Scientist: The target is an MD-2-related lipid-recognition domain-containing protein, with the sequence MIRNIIALTLFIAYVQARNTTFTNCSEKGVIKFVNVEPCDSDPCTFTSGQEVHLNGVLVSPAASNSPQLKVTVKVAGIYFNYPGVSSDACDYLSCPLEADVDTPFALSLKVLSLPLPLETQIRFQLLDSDGSELNCGETTVRVE

The starting minibinder is NHGLSLEEQLAVNIKRLENLDVAMELLPMQPEDSSEARMEKFRQIVQKTKITRRRIEEILAQL

Here is the predicted structure of the unmutated complex.
Amino acid sequence: MIRNIIALTLFIAYVQARNTTFTNCSEKGVIKFVNVEPCDSDPCTFTSGQEVHLNGVLVSPAASNSPQLKVTVKVAGIYFNYPGVSSDACDYLSCPLEADVDTPFALSLKVLSLPLPLETQIRFQLLDSDGSELNCGETTVRVE
Amino acid sequence: NHGLSLEEQLAVNIKRLENLDVAMELLPMQPEDSSEARMEKFRQIVQKTKITRRRIEEILAQL
Repeated sequence: MIRNIIALTLFIAYVQARNTTFTNCSEKGVIKFVNVEPCDSDPCTFTSGQEVHLNGVLVSPAASNSPQLKVTVKVAGIYFNYPGVSSDACDYLSCPLEADVDTPFALSLKVLSLPLPLETQIRFQLLDSDGSELNCGETTVRVE
Repeated sequence: NHGLSLEEQLAVNIKRLENLDVAMELLPMQPEDSSEARMEKFRQIVQKTKITRRRIEEILAQL
């Protein structure tokens, strides 16, 4: 009797993901964590044109029916809007946004094609429709 | 500054020029900016570039 022992080797295409260091930059909002995929260092290092996936949990200090997302990068001390990101935060989290409730979010970004390597700060602001700030998270990233 | 060698200071300032070049590339990618806002960012980039180039020249003169 011949038993074939099949070693079931799970081929894991290992994509590294990290809970990254995000600084809360809002007065009242909380960002509980942000996980970034792919990322194998802190700061995360990306290449131009790379697809990056973020997920995490935030707690808003106020309810909002139409929260807005603003994404900015700081380059040479000047803030620039990150292009190609929908400002409708309901694309990334369940609306209406509830006050003081753990709210999961998920976002995909394409890394801009840059002419030179850059280490910079990227800021994610969640705003109410009147422009008042709900949440703010900031992290350092590197693009090579 | 404090504690940086002239060579380290030079490297920092060269990196600042590179970052200012990236800032200039981002400027036309701001479709929501008014003409006035874009011009103000342009002026800031130009002024920071001038200061940084002068700093590099000063460092090179000491080497």

All structures and binding effects here are predictions, and none is measured.

What happens with D21->I + M29->Q, in the binder's first helix and the loop after it?

Colleague: Computed binding goes down, so the starting design remains our template. D21 grazes target L116, whereas I21 grazes target A76. M29 rests against target P83, but the more polar glutamine finds no lasting partner, and the binder sits differently. Losing that hydrophobic contact may matter, though the two edits cannot be judged separately.

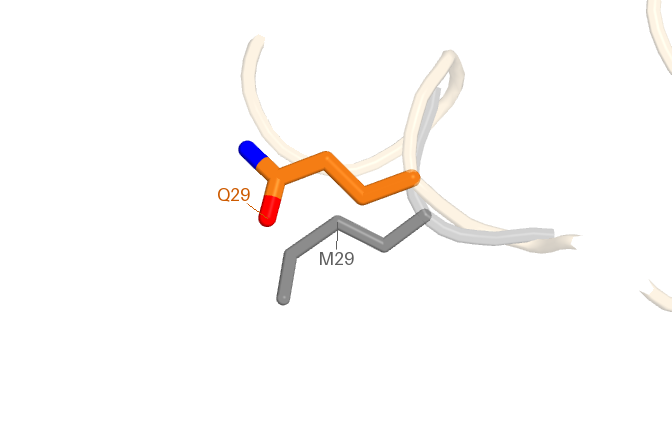
M29->Q with the old binder laid onto the new pose, the old side chain gray and the new one orange; target residues, blue in close-ups, are too distant to appear. Only one of the repeated predictions is pictured each time, with dashes for its possible hydrogen bonds; the description keeps to bonds found in a majority of the models.

Scientist: What about Q30->S in the loop?

Colleague: The score is about level, and the template stays. Q30 lies against target F80 and N81 and hydrogen-bonds to the N81 backbone. Serine keeps that bond and the F80 contact. It gives up packing against N81, but binder P31 now touches and hydrogen-bonds to that residue, while binder L27 meets F80. Those gains may compensate for the shorter side chain.

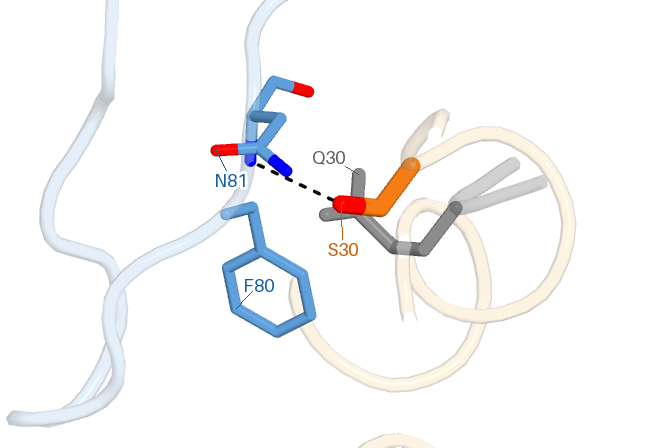
Q30->S beside target F80 and N81.

Scientist: How does L27->F in the first helix fare?

Colleague: Computed binding hardly moves, so leucine stays. L27 only brushes target F80, and the larger aromatic ring makes no consistent target contact. The pose changes without any evident benefit.

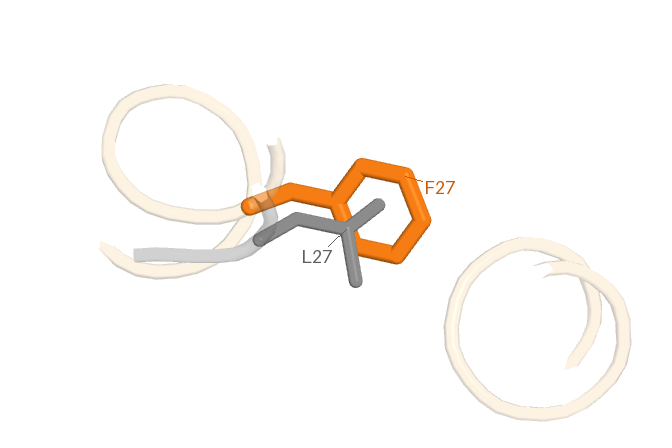
L27->F with the old binder laid onto the new pose and no target residue near enough to draw.

Scientist: And V22->I, in the same helix?

Colleague: This variant is superior by the score and becomes the template. Valine sits against target V75 and L116; isoleucine keeps both and also reaches target L118. Both side chains are branched and hydrophobic, so the extra carbon probably fills a little more of this nonpolar patch while preserving the existing fit.

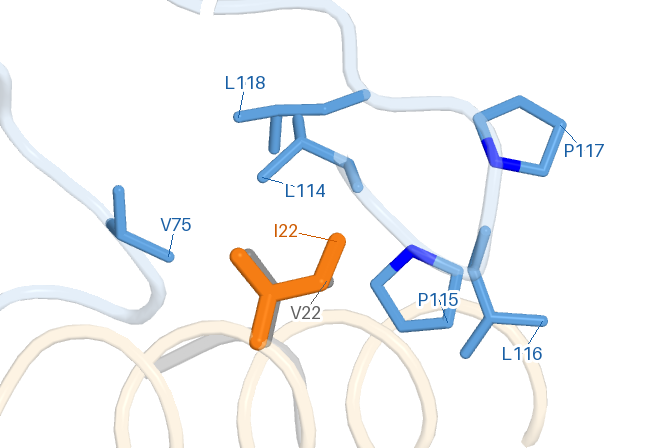
V22->I among target V75, L114, P115, L116, P117 and L118.

Scientist: What comes of Q30->E + I45->F, in the loop and second helix?

Colleague: The pair is inferior by the score and is dropped. Glutamate loses the packing against target F80 and N81, along with the backbone hydrogen bond. Phenylalanine loses isoleucine's contact with target I78, and the binder adopts another pose. Glutamate lacks the hydrogen-bond donor that glutamine and serine share, and the ring may be too bulky, but either edit could be responsible.

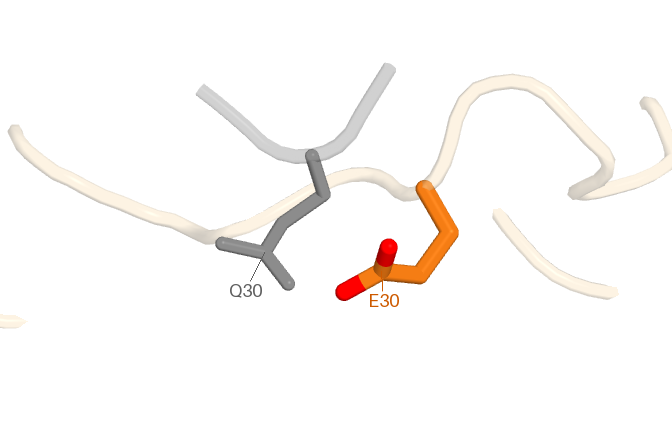
Q30->E with the old binder overlaid on the new pose and no target residue within drawing range.

Scientist: What does E25->I do in the first helix?

Colleague: It leaves computed binding about where it was, and the template keeps glutamate. Either side chain leans on target P115. Binder K41 picks up a contact with target F80, but simply replacing the charge with a branched hydrophobic group brings no clear advantage.

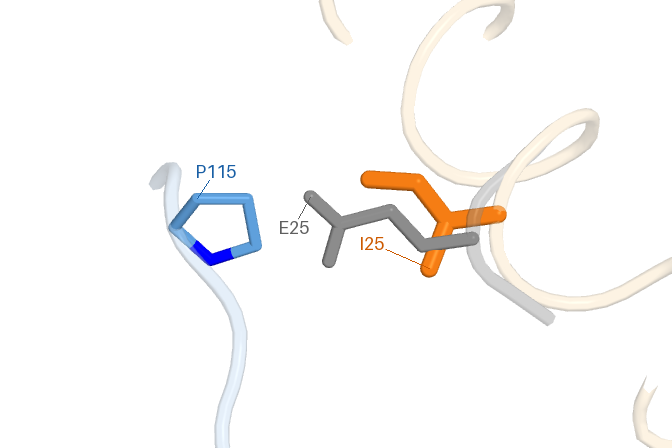
E25->I beside target P115.

Scientist: How about N19->I, also in the first helix?

Colleague: Computed binding goes down, so asparagine stays. N19 lightly touches target V75, A76, P117 and L118. Isoleucine settles against A76 and L118, and binder E32 gains a hydrogen bond to target N81. However, binder I22 loses its own contact with L118. The two isoleucines may compete for the same surface, so that the new contact displaces a useful one.

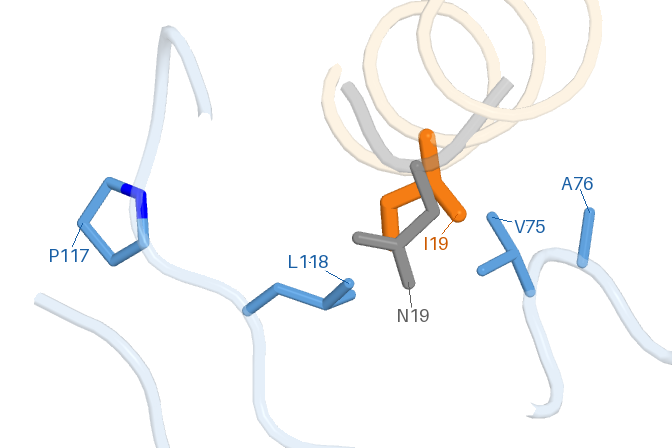
N19->I with target V75, A76, P117 and L118.

Scientist: And E32->Q in the loop?

Colleague: The score is essentially unchanged, and the edit is not kept. Glutamate and glutamine both just skim target N81, which suggests that the charge matters little at this edge of the interface.

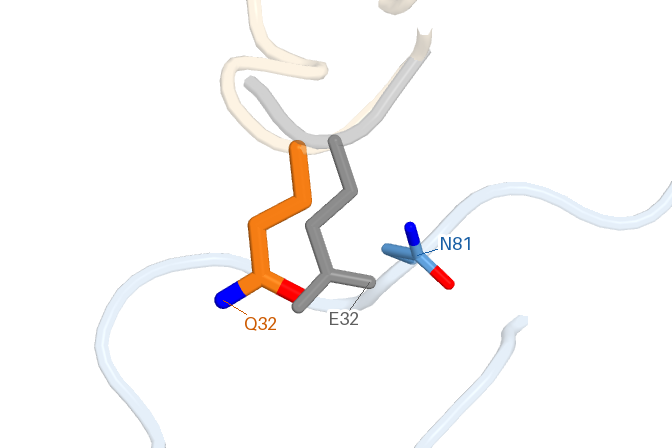
E32->Q near target N81.

Scientist: What is the result of Q30->V + I45->W?

Colleague: It is inferior by the score, leaving the template as it is. The binder shifts, with position 30 no longer holding target F80 and N81, and position 45 no longer meeting target I78. Valine's side chain cannot hydrogen-bond, and tryptophan is much larger than isoleucine. This echoes the earlier pair at these positions, and again neither edit is isolated.

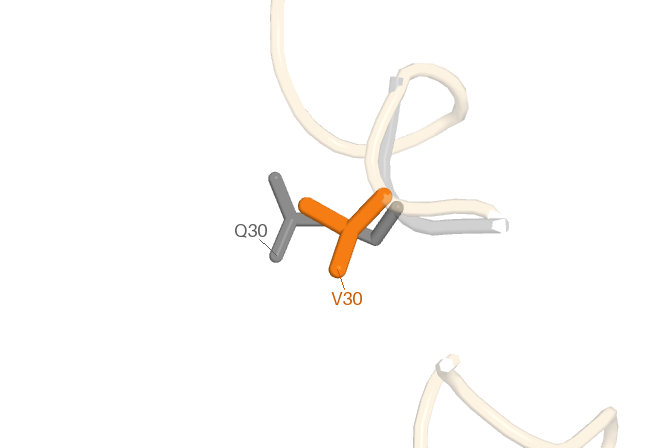
Q30->V with the old binder laid onto the new pose and no target residue close enough to show.

Scientist: What happens with R16->M in the first helix?

Colleague: Computed binding goes up, and M16 joins I22 in the template. Arginine has no stable target contact, whereas methionine lies against target A76. Binder N19 now settles against A76 too. A flexible, uncharged side chain plausibly suits alanine's small nonpolar surface better than arginine does.

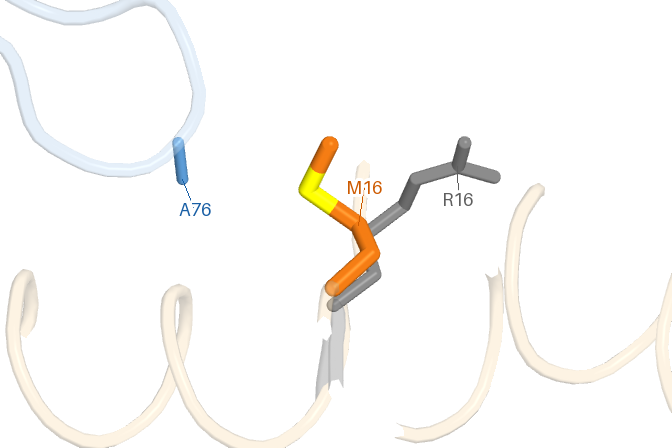
R16->M beside target A76.

Scientist: How does Q44->V in the second helix compare?

Colleague: It roughly ties with the template and is not adopted. Glutamine and valine both contact target I78, while binder K48 loses its contact with that residue. Any benefit from a more hydrophobic side chain may be offset by that loss.

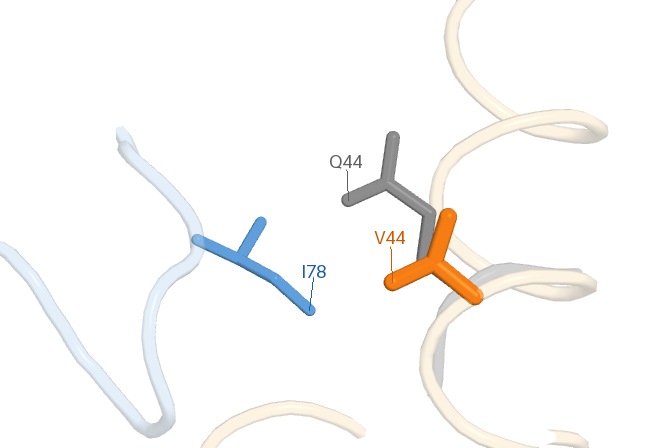
Q44->V beside target I78.

Scientist: What about E25->F + A37->I, one in each helix?

Colleague: The variant is superior by the score, and both edits enter the template. E25 rests on target P115, while phenylalanine covers both P115 and its neighbor L114. Position 37 has no persistent target contact before or after. Since isoleucine at 25 meets only P115 and makes little difference, the ring's wider reach is a plausible explanation, though an indirect contribution from I37 cannot be excluded.

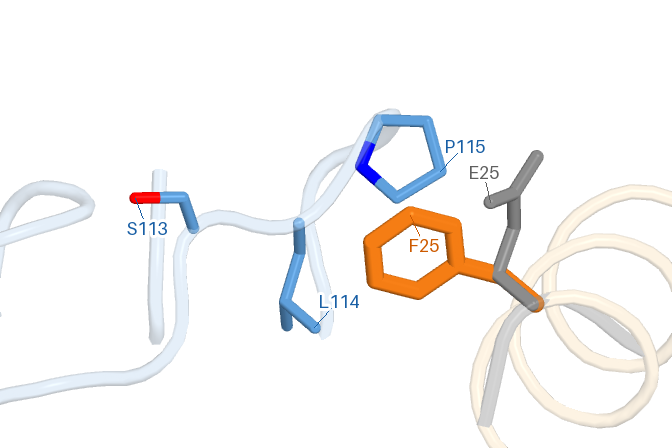
E25->F with target S113, L114 and P115.

Scientist: And E18->D + A23->K, both in the first helix?

Colleague: Computed binding goes down sharply, and neither edit is kept. In the template, E18 lies along target L116 and A23 against target F80. The variant cannot be placed reliably, so its contacts are unknown. One possibility is that a long, charged lysine cannot fit where alanine faces a hydrophobic surface.

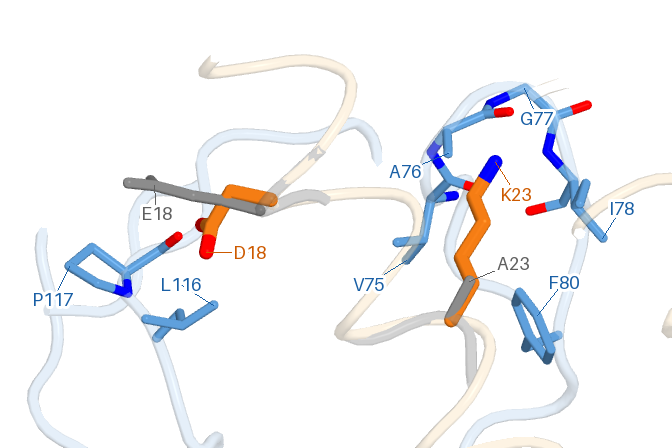
E18->D + A23->K laid onto the template's pose, with target V75, A76, G77, I78, F80, L116 and P117.

Scientist: What does E18->D + D21->A give?

Colleague: The score stays about the same, as does the template. Aspartate preserves the contact between position 18 and target L116, and position 21 only grazes L116 either way. Because D18 is tolerated here, K23 is the likelier cause of the previous variant's large drop.

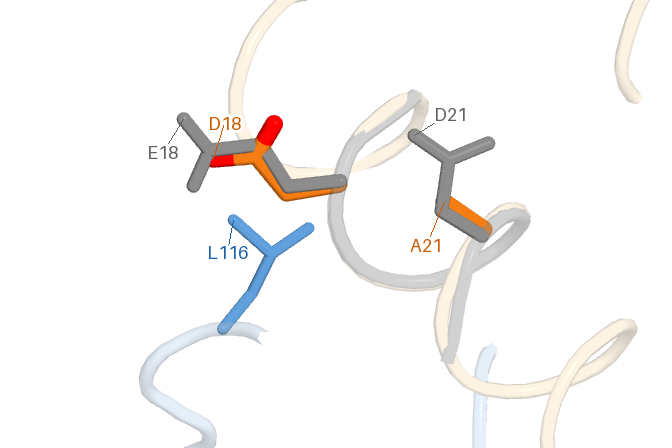
E18->D + D21->A beside target L116.

Scientist: How does L26->Q in the first helix turn out?

Colleague: It is far inferior by the score, so leucine stays. L26 nestles against target V75 and F80. Glutamine holds no target residue consistently, and the binder takes a different position. A polar amide is probably a poor substitute for leucine against these two hydrophobic side chains.

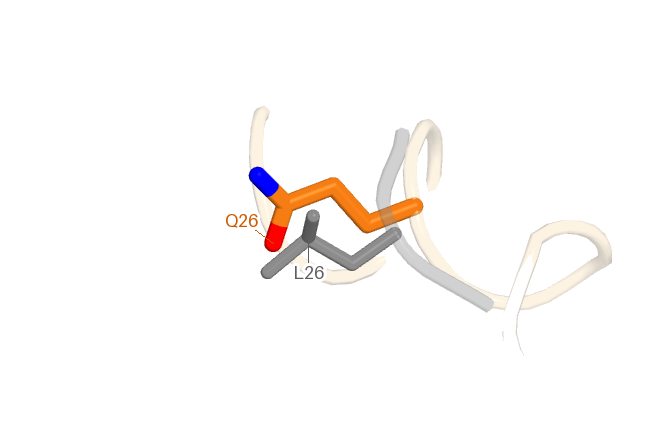
L26->Q with the old binder overlaid on the new pose and no target residue near enough to appear.

Scientist: What about A23->V?

Colleague: Computed binding goes down a long way, and the template retains alanine. Valine keeps the contact with target F80 and adds target V75, but binder N19 loses target A76 and binder I45 loses target I78. Even this modest extra bulk may wedge the surfaces apart elsewhere. Together with the lysine variant, it suggests that position 23 needs to be small.

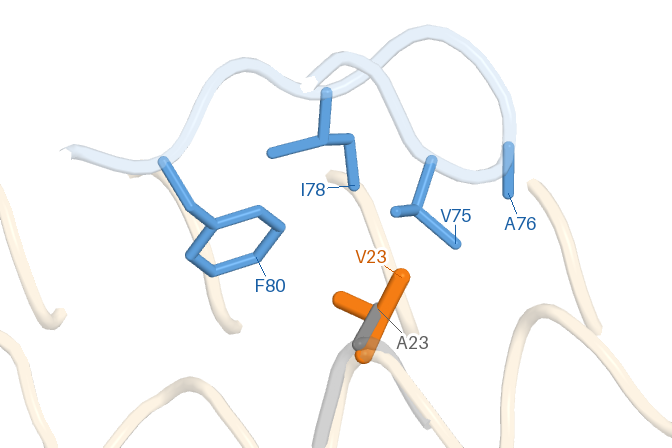
A23->V among target V75, A76, I78 and F80.

Scientist: And K15->W in the first helix?

Colleague: That variant is far inferior by the score and is set aside. K15 hydrogen-bonds to the backbone of target P117. With tryptophan there is no trustworthy pose from which to read contacts. The rigid ring may be unable to reproduce a bond made by the long, flexible lysine.

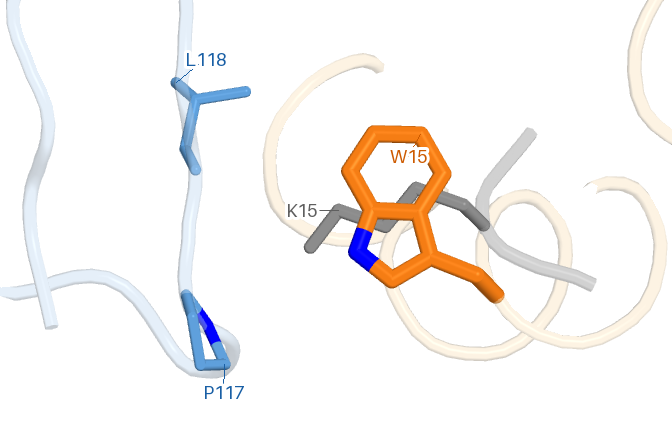
K15->W laid onto the template's pose, with target P117 and L118.

Scientist: Which design is best overall?

Colleague: It is the template carrying R16->M + V22->I + E25->F + A37->I. It is far superior to the start by the score, and its interface is predicted with confidence. Its sequence is NHGLSLEEQLAVNIKMLENLDIAMFLLPMQPEDSSEIRMEKFRQIVQKTKITRRRIEEILAQL

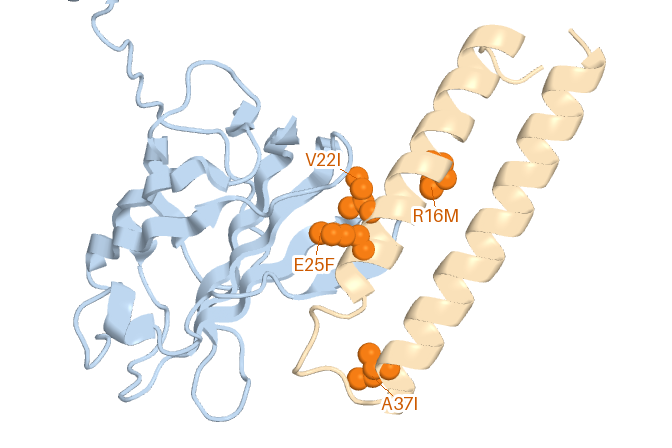
The whole final complex, with the target pale blue, the binder pale orange and the side chains that differ from the start as orange spheres.

Scientist: What does this target want from a binder?

Colleague: The predictions favor well-fitted hydrophobic side chains along the binder's first helix: M16 on target A76, I22 on target V75, L116 and L118, L26 on target V75 and F80, and probably an aromatic ring at 25 across target L114 and P115. Around these, they favor keeping hydrogen bonds to the target backbone, from binder K15 to P117 and from glutamine or serine at 30 to N81. In the second helix, K41, Q44, I45 and K48 gather around target I78, and K41 also bonds to the backbone of target Y79.

They argue against enlarging binder A23, making L26 polar, or putting tryptophan at 15 or isoleucine at 19. They also disfavor losing the donor at 30 together with placing an aromatic ring at 45. Added hydrophobic bulk seems to help where it reaches more of the target without displacing the contacts of its neighbors.